# Shaping an antibody against a helix-turn-helix regulator

A phenylalanine, contacted through both its ring and its backbone, marks an arginine-rich site on the target, a helix-turn-helix transcriptional regulator from Sphingomonadales. The binder is an antibody Fv. Nothing here is measured: every structure and outcome is computed.

Target: MERFKPSRSPCPVGRASRILGDRWVLLILREAFLGATRFEEFLPNTGINRAALTSRLAALVEHGILERIPPEGRRAEYRLTEAGRALAPFMSEIRQWGDKWLLDPSPGSA

Starting design: VH: QITLKESGPTLVKPTQTLTLTCTFSGFSLDEVGVAISWIRQPPGKALEWLASIWWLLDNQYNPSLKSRLTVTKDTSKNQVVLTMTNMDPVDTATYYCARKDRRIIDYWGQGTLVTVSS VL: DIQMTQSPSSLSTSVGDRVTITCRASQDISDYLAWYQQKPGKAPKLLIYDADTLESGVASRFSGSGSGTDFTFTISSLQPEDVATYFCQQYFLLPATFGQGTKLEIK

Backbone model:
């Protein structure tokens, strides 16, 4: 029986999940696509605390999804890179799936 | 190069539905951080944000008016449509569409006055 | 919702004078504040964003300052063409909200 060799690199879904498999990252990316760039802009609509945001933004920059401009100092902007912008169809599909299957209808039927 | 123009009826009767079209050029909604926003200004009063529409994400609505507002788009025509139900004389205002880029409203249409009266 | 309060509501002054208009937010909005000029019968025009950044093509006599809750808009030397209503807008939180405006006139 021909055996599938163990890959020295994870599968593409596995590689992506190491970055995108965090609930906060998906919300941070949503805000970035809506035009958020400065640190404070990511806080209101995600509910993330400042420490968690700091670590996720750093990870997104490390993995080349966001770019910090300038790389150091205050008033930095986190902007989507080419790789980050390429996630647009994925974000659209997640939104559509959540809208169809996870929508909580009106708070009451009265 | 960037232009926006509102079109639609200028007179609406109470209880009717208002439909306004924004036709824009010089940019695309499929750009990161770009939206069309609808804003109105009643005579002599402050501007009031109504709604914003994005290409890939959920539309945003002013919570005080959400049950009455719908925005839709036709990207092939560079058009956005605002629908506002159950119009009342207090809704008499100049209605603007405007471009939002990275949270800042930077280009406005000329506006269209909509009068709600019997 | 974040309330934006402008002062004064109207102002009459002479060509060449320094004009100061203030805007106060009901909560900290950092520097997410824009200033607009609106002439009668015309659409608003963006002058300043991020509290202190002049929009491209806008005359250097216009400036803004402030952070947090208190913001100032200044015309260093009033010109006849500056007769308009000026208003601020916050874009920190939805719904976006606007000041009531300051009508500027020449004596």
């Amino acid at each position: 029986m021909e055996r599938f060799k163990p890959s020295r690199s994870p599968c593409p879904v596995g590689r992506a999940s190491r970055i995108l498999g965090d609930r906060w990252v998906l919300l941070i990316l949503r805000e970035a696509f809506l035009g958020a760039t400065r640190f404070e802009e990511f806080l209101p609509n995600t509910g993330i605390n400042r420490a968690a945001l700091t670590s996720r933004l750093a990870a997104l920059v490390e993995h080349g999804i966001l770019e910090r401009i300038p790389p150091e100092g205050r008033r930095a902007e986190y902007r989507l890179t080419e790789a980050g912008r390429a996630l647009a169809p994925f974000m659209s599909e997640i939104r559509q799936w959540g809208d169809k299957w996870l929508l909580d209808p009106s708070p009451g039927s009265a | 190069q960037i232009t926006l123009k509102e079109s639609g009826p200028t007179l609406v009767k109470p209880t009717q539905t208002l439909t306004l079209t924004c036709t824009f050029s010089g940019f695309s909604l499929d750009e990161v951080g770009v939206a069309i926003s609808w804003i109105r200004q009643p005579p002599g009063k402050a501007l009031e944000w109504l709604a914003s529409i994005w290409w890939l994400l959920d539309n945003q609505y002013n919570p005080s008016l959400k049950s009455r507002l719908t925005v839709t788009k036709d990207t092939s025509k560079n058009q956005v449509v605002l629908t506002m139900t159950n119009m009342d004389p207090v809704d008499t205002a100049t209605y603007y569409c405007a471009r939002k880029d990275r949270r800042i409203i930077d280009y406005w249409g000329q506006g269209t006055l909509v009068t709600v009266s019997s | 919702d974040i309330q934006m309060t402008q002062s004064p509501s109207s102002l009459s002054t002479s060509v060449g004078d320094r004009v100061t208009i203030t805007c106060r937010a009901s909560q900290d909005i950092s520097d997410y504040l824009a200033w607009y000029q609106q002439k009668p019968g015309k659409a608003p025009k963006l002058l300043i964003y991020d509290a202190d950044t002049l929009e491209s093509g806008v005359a250097s006599r216009f400036s803004g300052s402030g952070s947090g809750t208190d913001f100032t808009f200044t015309i260093s030397s009033l010109q006849p063409e500056d007769v308009a209503t000026y208003f601020c807008q916050q874009y920190f939180l939805l719904p976006a909200t606007f000041g009531q405006g300051t009508k500027l006139e020449i004596k």

Binder residues carry H: (heavy) or L: (light) and are numbered sequentially along each chain; target residues have no prefix. Each round modifies the reference, the best design so far.

## Round 1: L:S30N + L:L93Y

L:Ser30 has no lasting contact, and L:Leu93 rests on Pro44. With these changes, is binding tightened or loosened?

Prediction: Seemingly neither, so the starting design remains the reference. The asparagine grazes Glu40, and the tyrosine keeps Pro44, apparently doing the leucine's job.

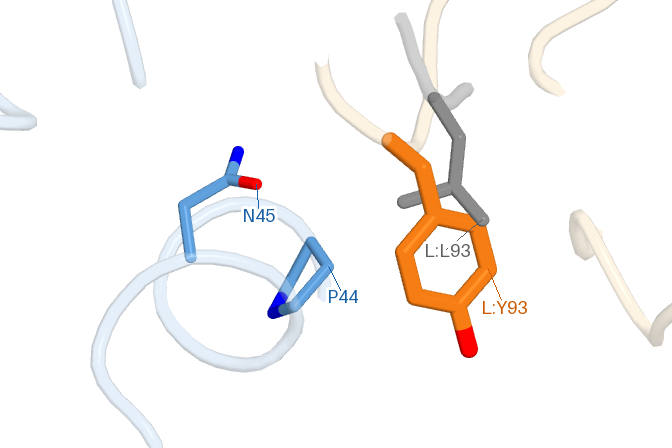
L:L93Y near Pro44 and Asn45, with the old side chain gray, the new one orange and target residues blue. In every panel, a dashed line is a polar contact in that particular model; some don't hold up in repeat predictions, and the text doesn't count them.

## Round 2: H:V32Y + L:D50W

H:Val32 lies against Phe33, Leu80 and Arg85, while L:Asp50 salt-bridges Arg38. Does this pair affect binding?

Prediction: It doesn't appear to. The tyrosine leaves Phe33 and hydrogen-bonds to Leu80's backbone, and the tryptophan leans on Arg38. These contacts may offset the lost bridge and the lost hydrogen bonds to Phe33 and Arg38.

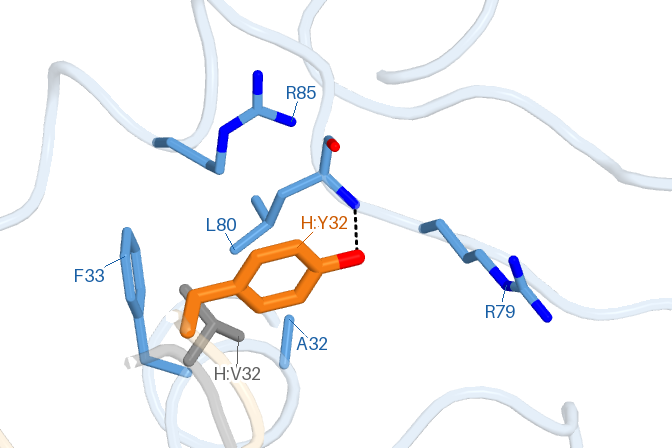
H:V32Y near Phe33, Leu80 and Arg85.

## Round 3: H:G33S + H:R102Y

H:Gly33 shares a backbone hydrogen bond with Phe33, and H:Arg102 sits near the like-charged Arg79. Does this variant bind more tightly or more loosely than the reference?

Prediction: More loosely. No reliable pose emerges, so neither change can be singled out.

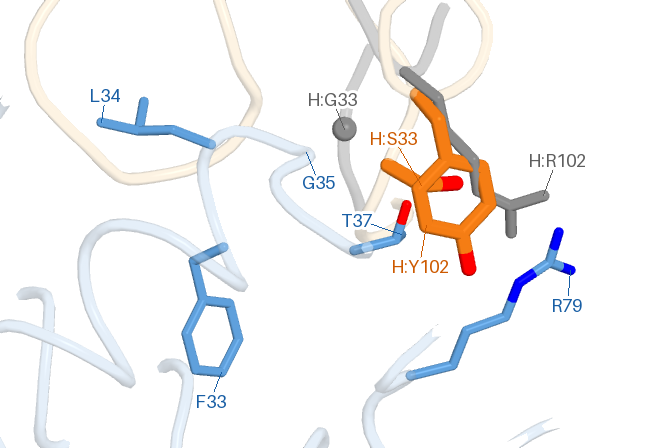
H:G33S + H:R102Y near Phe33, Thr37 and Arg79.

## Round 4: H:V32A + L:L93G

H:Val32 touches Phe33, Leu80 and Arg85, and L:Leu93 touches Pro44. Does trimming both strengthen or weaken the complex?

Prediction: It does neither. The alanine keeps only Phe33, and the glycine releases Pro44. New heavy-chain contacts with Gly35, Thr37 and Ala88 may compensate.

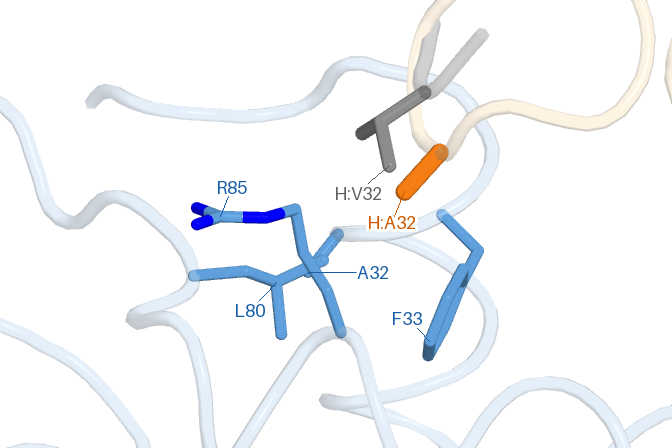
H:V32A near Phe33, Leu80 and Arg85.

## Round 5: H:R102P

H:Arg102, in CDR-H3, lies close to Arg79. What happens to binding with proline there?

Prediction: It probably deteriorates sharply. The binder has no convincing placement. Losing arginine or constraining the loop's backbone may outweigh any relief from charge repulsion.

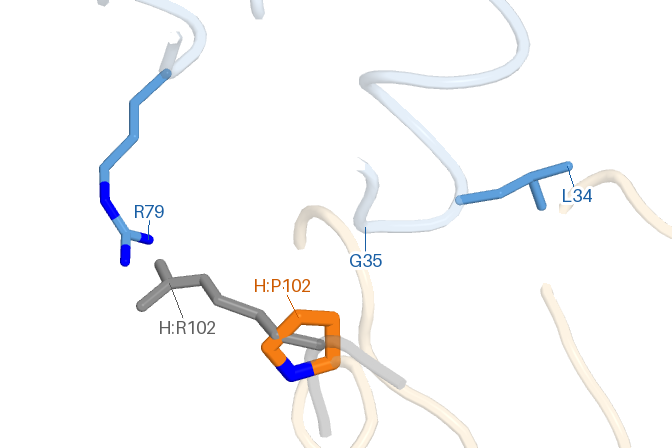
H:R102P near Leu34, Gly35 and Arg79.

## Round 6: H:L57V + H:R102Q

H:Leu57 nestles against Arg30, Phe33 and Leu34, and H:Arg102 neighbors Arg79. Is this variant an improvement or a regression?

Prediction: A regression, with an uncertain pose. Valine's shorter reach, the missing positive charge or both could be responsible.

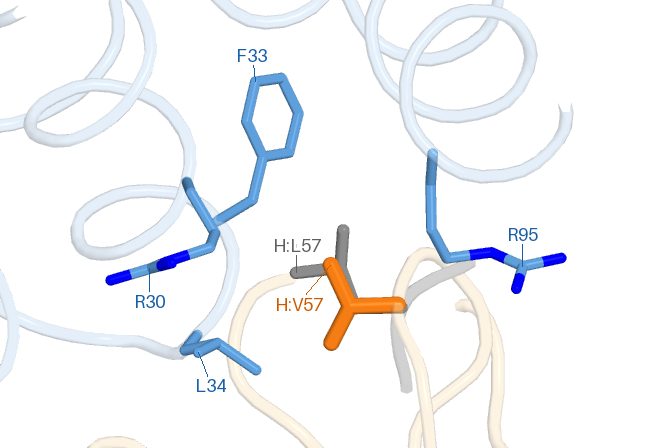
H:L57V laid onto the earlier design's pose, near Arg30, Phe33 and Leu34.

## Round 7: H:W54F + H:D58Q

H:Trp54 covers Leu34, and H:Asp58 salt-bridges Arg95. Do these changes tighten or loosen binding?

Prediction: Neither, by the look of it. The phenylalanine still covers Leu34, and the glutamine touches Arg95 without the bridge, suggesting that packing suffices here.

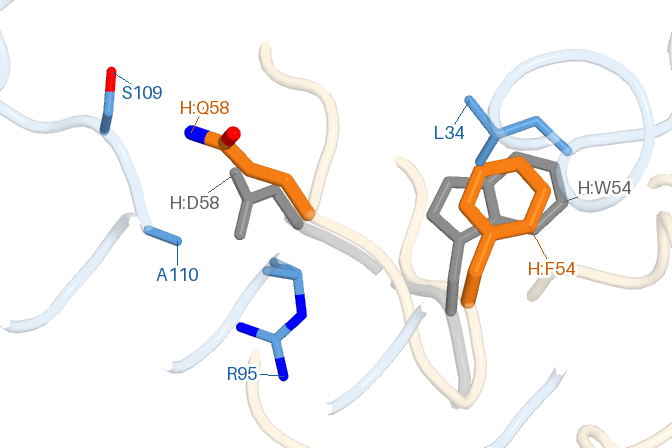
H:W54F + H:D58Q near Leu34 and Arg95.

## Round 8: L:D31K + L:Y32Q

L:Asp31 salt-bridges Arg38 and Arg75, while L:Tyr32 packs against and hydrogen-bonds to Arg38 and Glu41. Does replacing them affect binding?

Prediction: Apparently not. The lysine finds no steady partner, and the glutamine only brushes Glu40 and Glu41. H:Arg102 gains a hydrogen bond to Thr37 and a bridge to Glu77, perhaps balancing the losses.

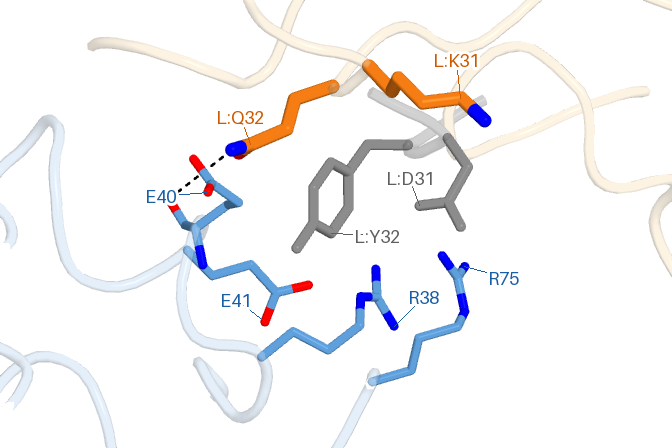
L:D31K + L:Y32Q near Arg38, Glu41 and Arg75.

## Round 9: H:V32A

H:Val32 meets Phe33, Leu80 and Arg85. Does alanine alone strengthen or weaken the complex?

Prediction: It does neither. Alanine retains Phe33 while CDR-H3 settles against Gly35 and Thr37, so valine's extra bulk seems dispensable.

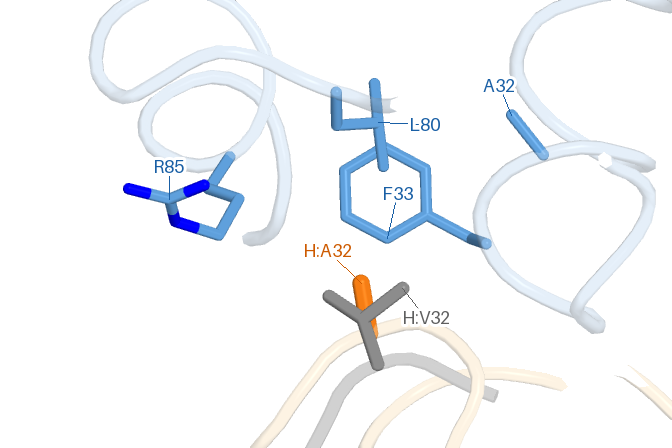
H:V32A beside Ala32, Phe33, Leu80 and Arg85 of the target.

## Round 10: L:D52Y

L:Asp52 just reaches Arg75. What happens to binding when the binder carries tyrosine instead?

Prediction: It probably stays level. The tyrosine hydrogen-bonds to Arg75, but at the interface's edge such a bond may merely replace one to water.

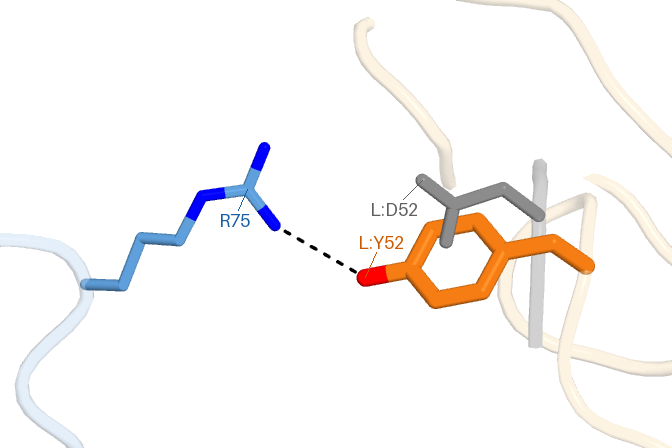
L:D52Y near Arg75.

## Round 11: L:D50W

L:Asp50 pairs its charge with Arg38. Is tryptophan alone an improvement or a regression?

Prediction: Neither; it performs on par. Its ring lies against Arg38, which L:Tyr32 lets go. Aromatic packing on the arginine plausibly substitutes for the lost interactions.

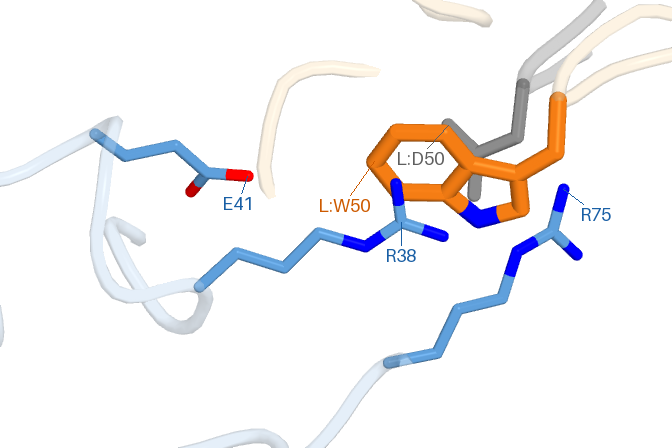
L:D50W near Arg38, Glu41 and Arg75.

## Round 12: H:R103G + L:F92I

H:Arg103 touches and salt-bridges Glu41, while L:Phe92 has no stable contact. With these changes, is binding tightened or loosened?

Prediction: Loosened, by the look of it, and the pose is unresolved. Glycine removes the bridge and may slacken CDR-H3, though the isoleucine could also contribute.

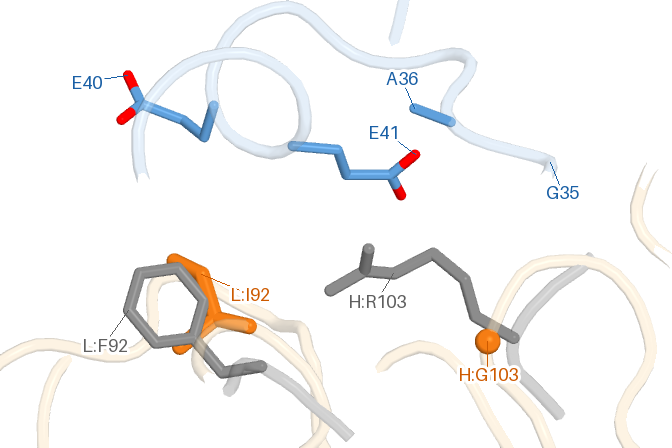
H:R103G + L:F92I near Gly35, Glu40 and Glu41.

## Round 13: L:S30N

L:Ser30 has no regular partner on the target. Does asparagine alone affect binding?

Prediction: It doesn't appear to. It skims Glu40, probably too lightly to matter.

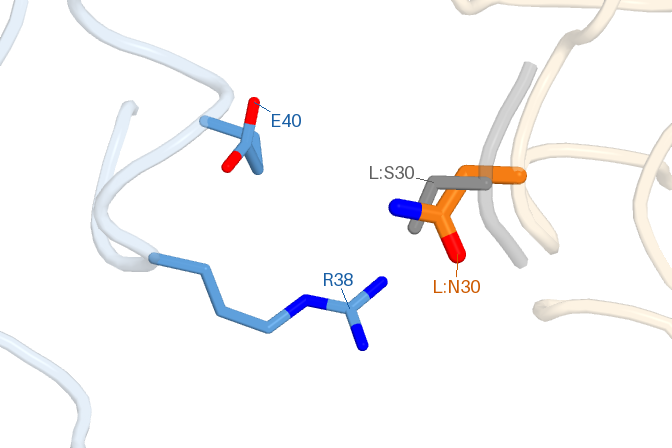
L:S30N near Arg38 and Glu40.

## Round 14: H:R102N + L:S30E

H:Arg102 is near Arg79, and L:Ser30 holds nothing steadily. Does this variant bind more tightly or more loosely than the reference?

Prediction: Much more loosely, with no trustworthy pose to explain why. Every variant lacking H:Arg102 so far fares worse, which implicates its loss without clearing the glutamate.

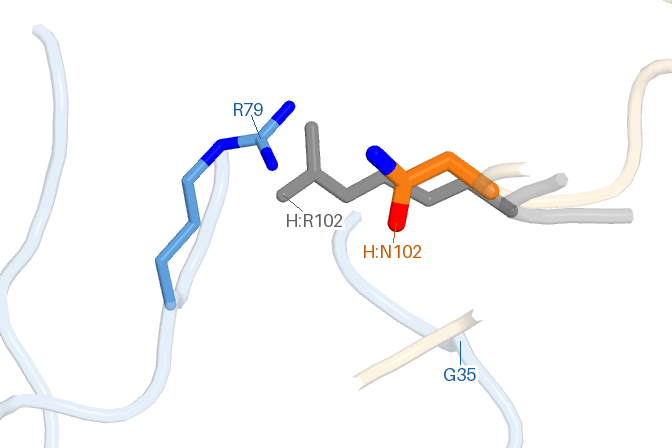
H:R102N near Gly35 and Arg79.

## Round 15: L:Y91R + L:F92R

Neither L:Tyr91 nor L:Phe92, in CDR-L3, consistently touches the target. Do two arginines strengthen or weaken the complex?

Prediction: They strengthen it greatly, and this variant becomes the reference. L:Arg91 salt-bridges Glu41 despite nearby Arg38, and L:Arg92 grazes Glu40. The heavy chain gains contacts with Gly35, Thr37 and Ala88, while L:Tyr32 loses its hydrogen bonds and H:Arg103 stops packing against Glu41. Positive charge likely suits this acidic pair, though neither change is tested alone.

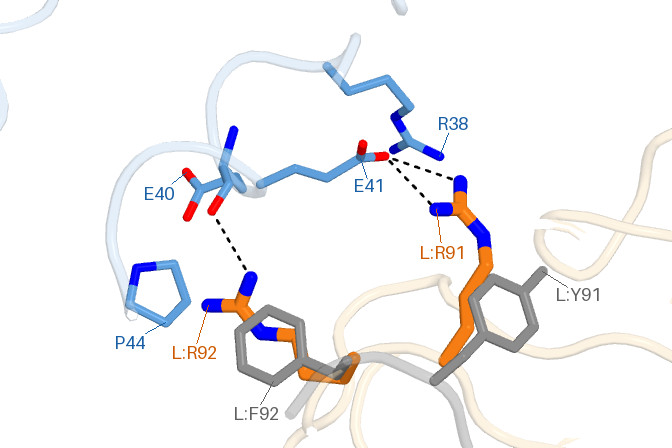
L:Y91R + L:F92R near Arg38, Glu40 and Glu41.

## Round 16: H:L56V

In the new reference, H:Leu56 rests on Ala88 and Ser92. What happens to binding with valine there?

Prediction: It probably improves, and the change is kept. The valine meets Phe33, which H:Leu57 gives up. A compact, branched side chain may fit better beside that ring.

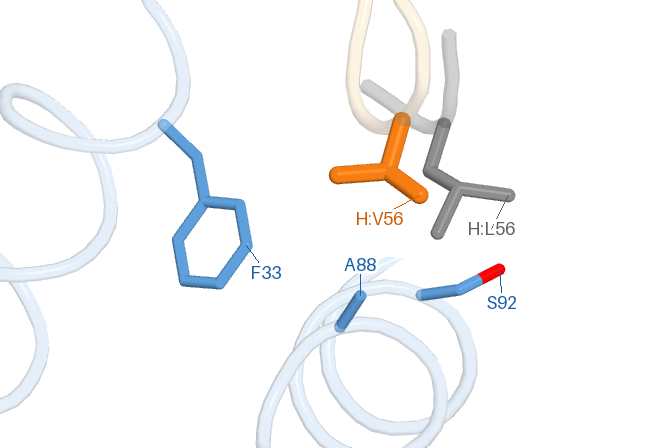
H:L56V near Phe33, Ala88 and Ser92.

## Round 17: H:V32A + H:L57M

H:Val32 contacts Phe33, Leu80 and Arg85, and H:Leu57 now contacts Arg30, Leu34, Met91 and Arg95. Is this variant an improvement or a regression?

Prediction: An improvement, and both changes carry forward. The alanine drops Leu80 and the methionine drops Arg95, each keeping its other partners. Backbone hydrogen bonds return from H:Gly33 to Phe33 and from H:Val56 to Arg95, and H:Val56 reaches Ala88. Together, a smaller and a more flexible side chain may let the loops seat better.

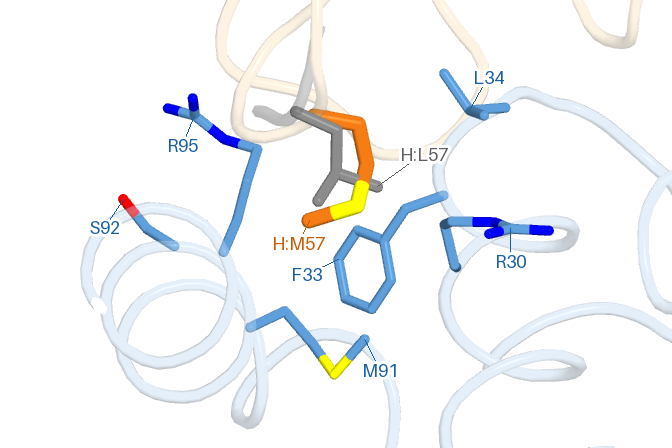
H:L57M near Arg30, Leu34 and Met91.

## Round 18: H:M57L + L:Y32N

H:Met57 lies on Arg30, Leu34 and Met91, and L:Tyr32 on Arg38 and Glu41. With these changes, is binding tightened or loosened?

Prediction: Loosened, it seems, so the reference stands. The leucine misses Met91, the asparagine only brushes Glu41, and H:Val56 loses its hydrogen bond to Arg95. Thinner packing on either chain could explain the decline.

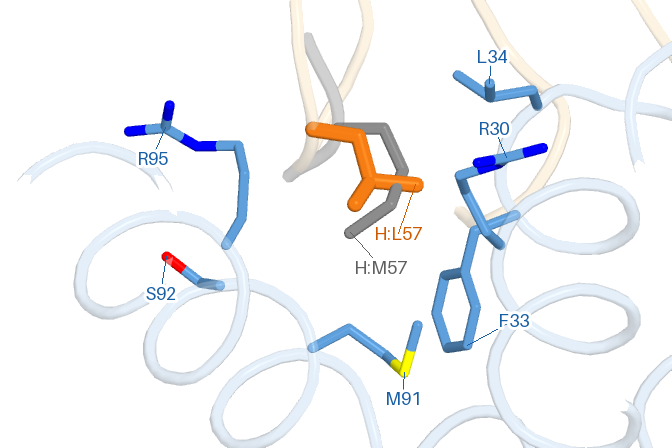
H:M57L near Arg30, Met91 and Arg95.

## The resulting design

The best design carries H:V32A + H:L56V + H:L57M + L:Y91R + L:F92R. It is predicted to bind far better than the start, with a confidently modelled interface.

Final design: VH: QITLKESGPTLVKPTQTLTLTCTFSGFSLDEAGVAISWIRQPPGKALEWLASIWWVMDNQYNPSLKSRLTVTKDTSKNQVVLTMTNMDPVDTATYYCARKDRRIIDYWGQGTLVTVSS VL: DIQMTQSPSSLSTSVGDRVTITCRASQDISDYLAWYQQKPGKAPKLLIYDADTLESGVASRFSGSGSGTDFTFTISSLQPEDVATYFCQQRRLLPATFGQGTKLEIK

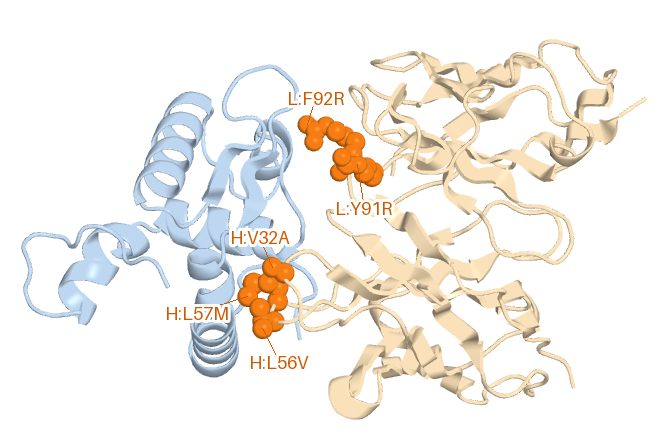
The final complex, with the target pale blue, the binder pale orange and side chains that differ from the start as orange spheres.

## What this target wants

The predictions favor positive charge facing Glu40 and Glu41. Arginines at L:91 and L:92 together give the largest computed gain, with L:Arg91 making the salt bridge.

Around Phe33, Leu34, Ala88 and Met91, they favor hydrophobic fit over bulk: compact H:Val56, and flexible H:Met57 combined with small H:Ala32. H:Trp54 and H:Trp55 add aromatic packing, and H:Gly33 bonds to Phe33's backbone.

They also favor keeping both CDR-H3 arginines, since in the final model H:Arg102 bridges to Glu77 and H:Arg103 to Glu31. L:Asp31, L:Asp50 and H:Asp58 pair with target arginines, although each appears replaceable in the starting design.

The models argue against removing H:Arg102 just because a like charge is nearby, and for caution in shortening H:57, though that is only tried alongside other changes. Extra peripheral contacts from L:30 or L:52 bring no predicted benefit.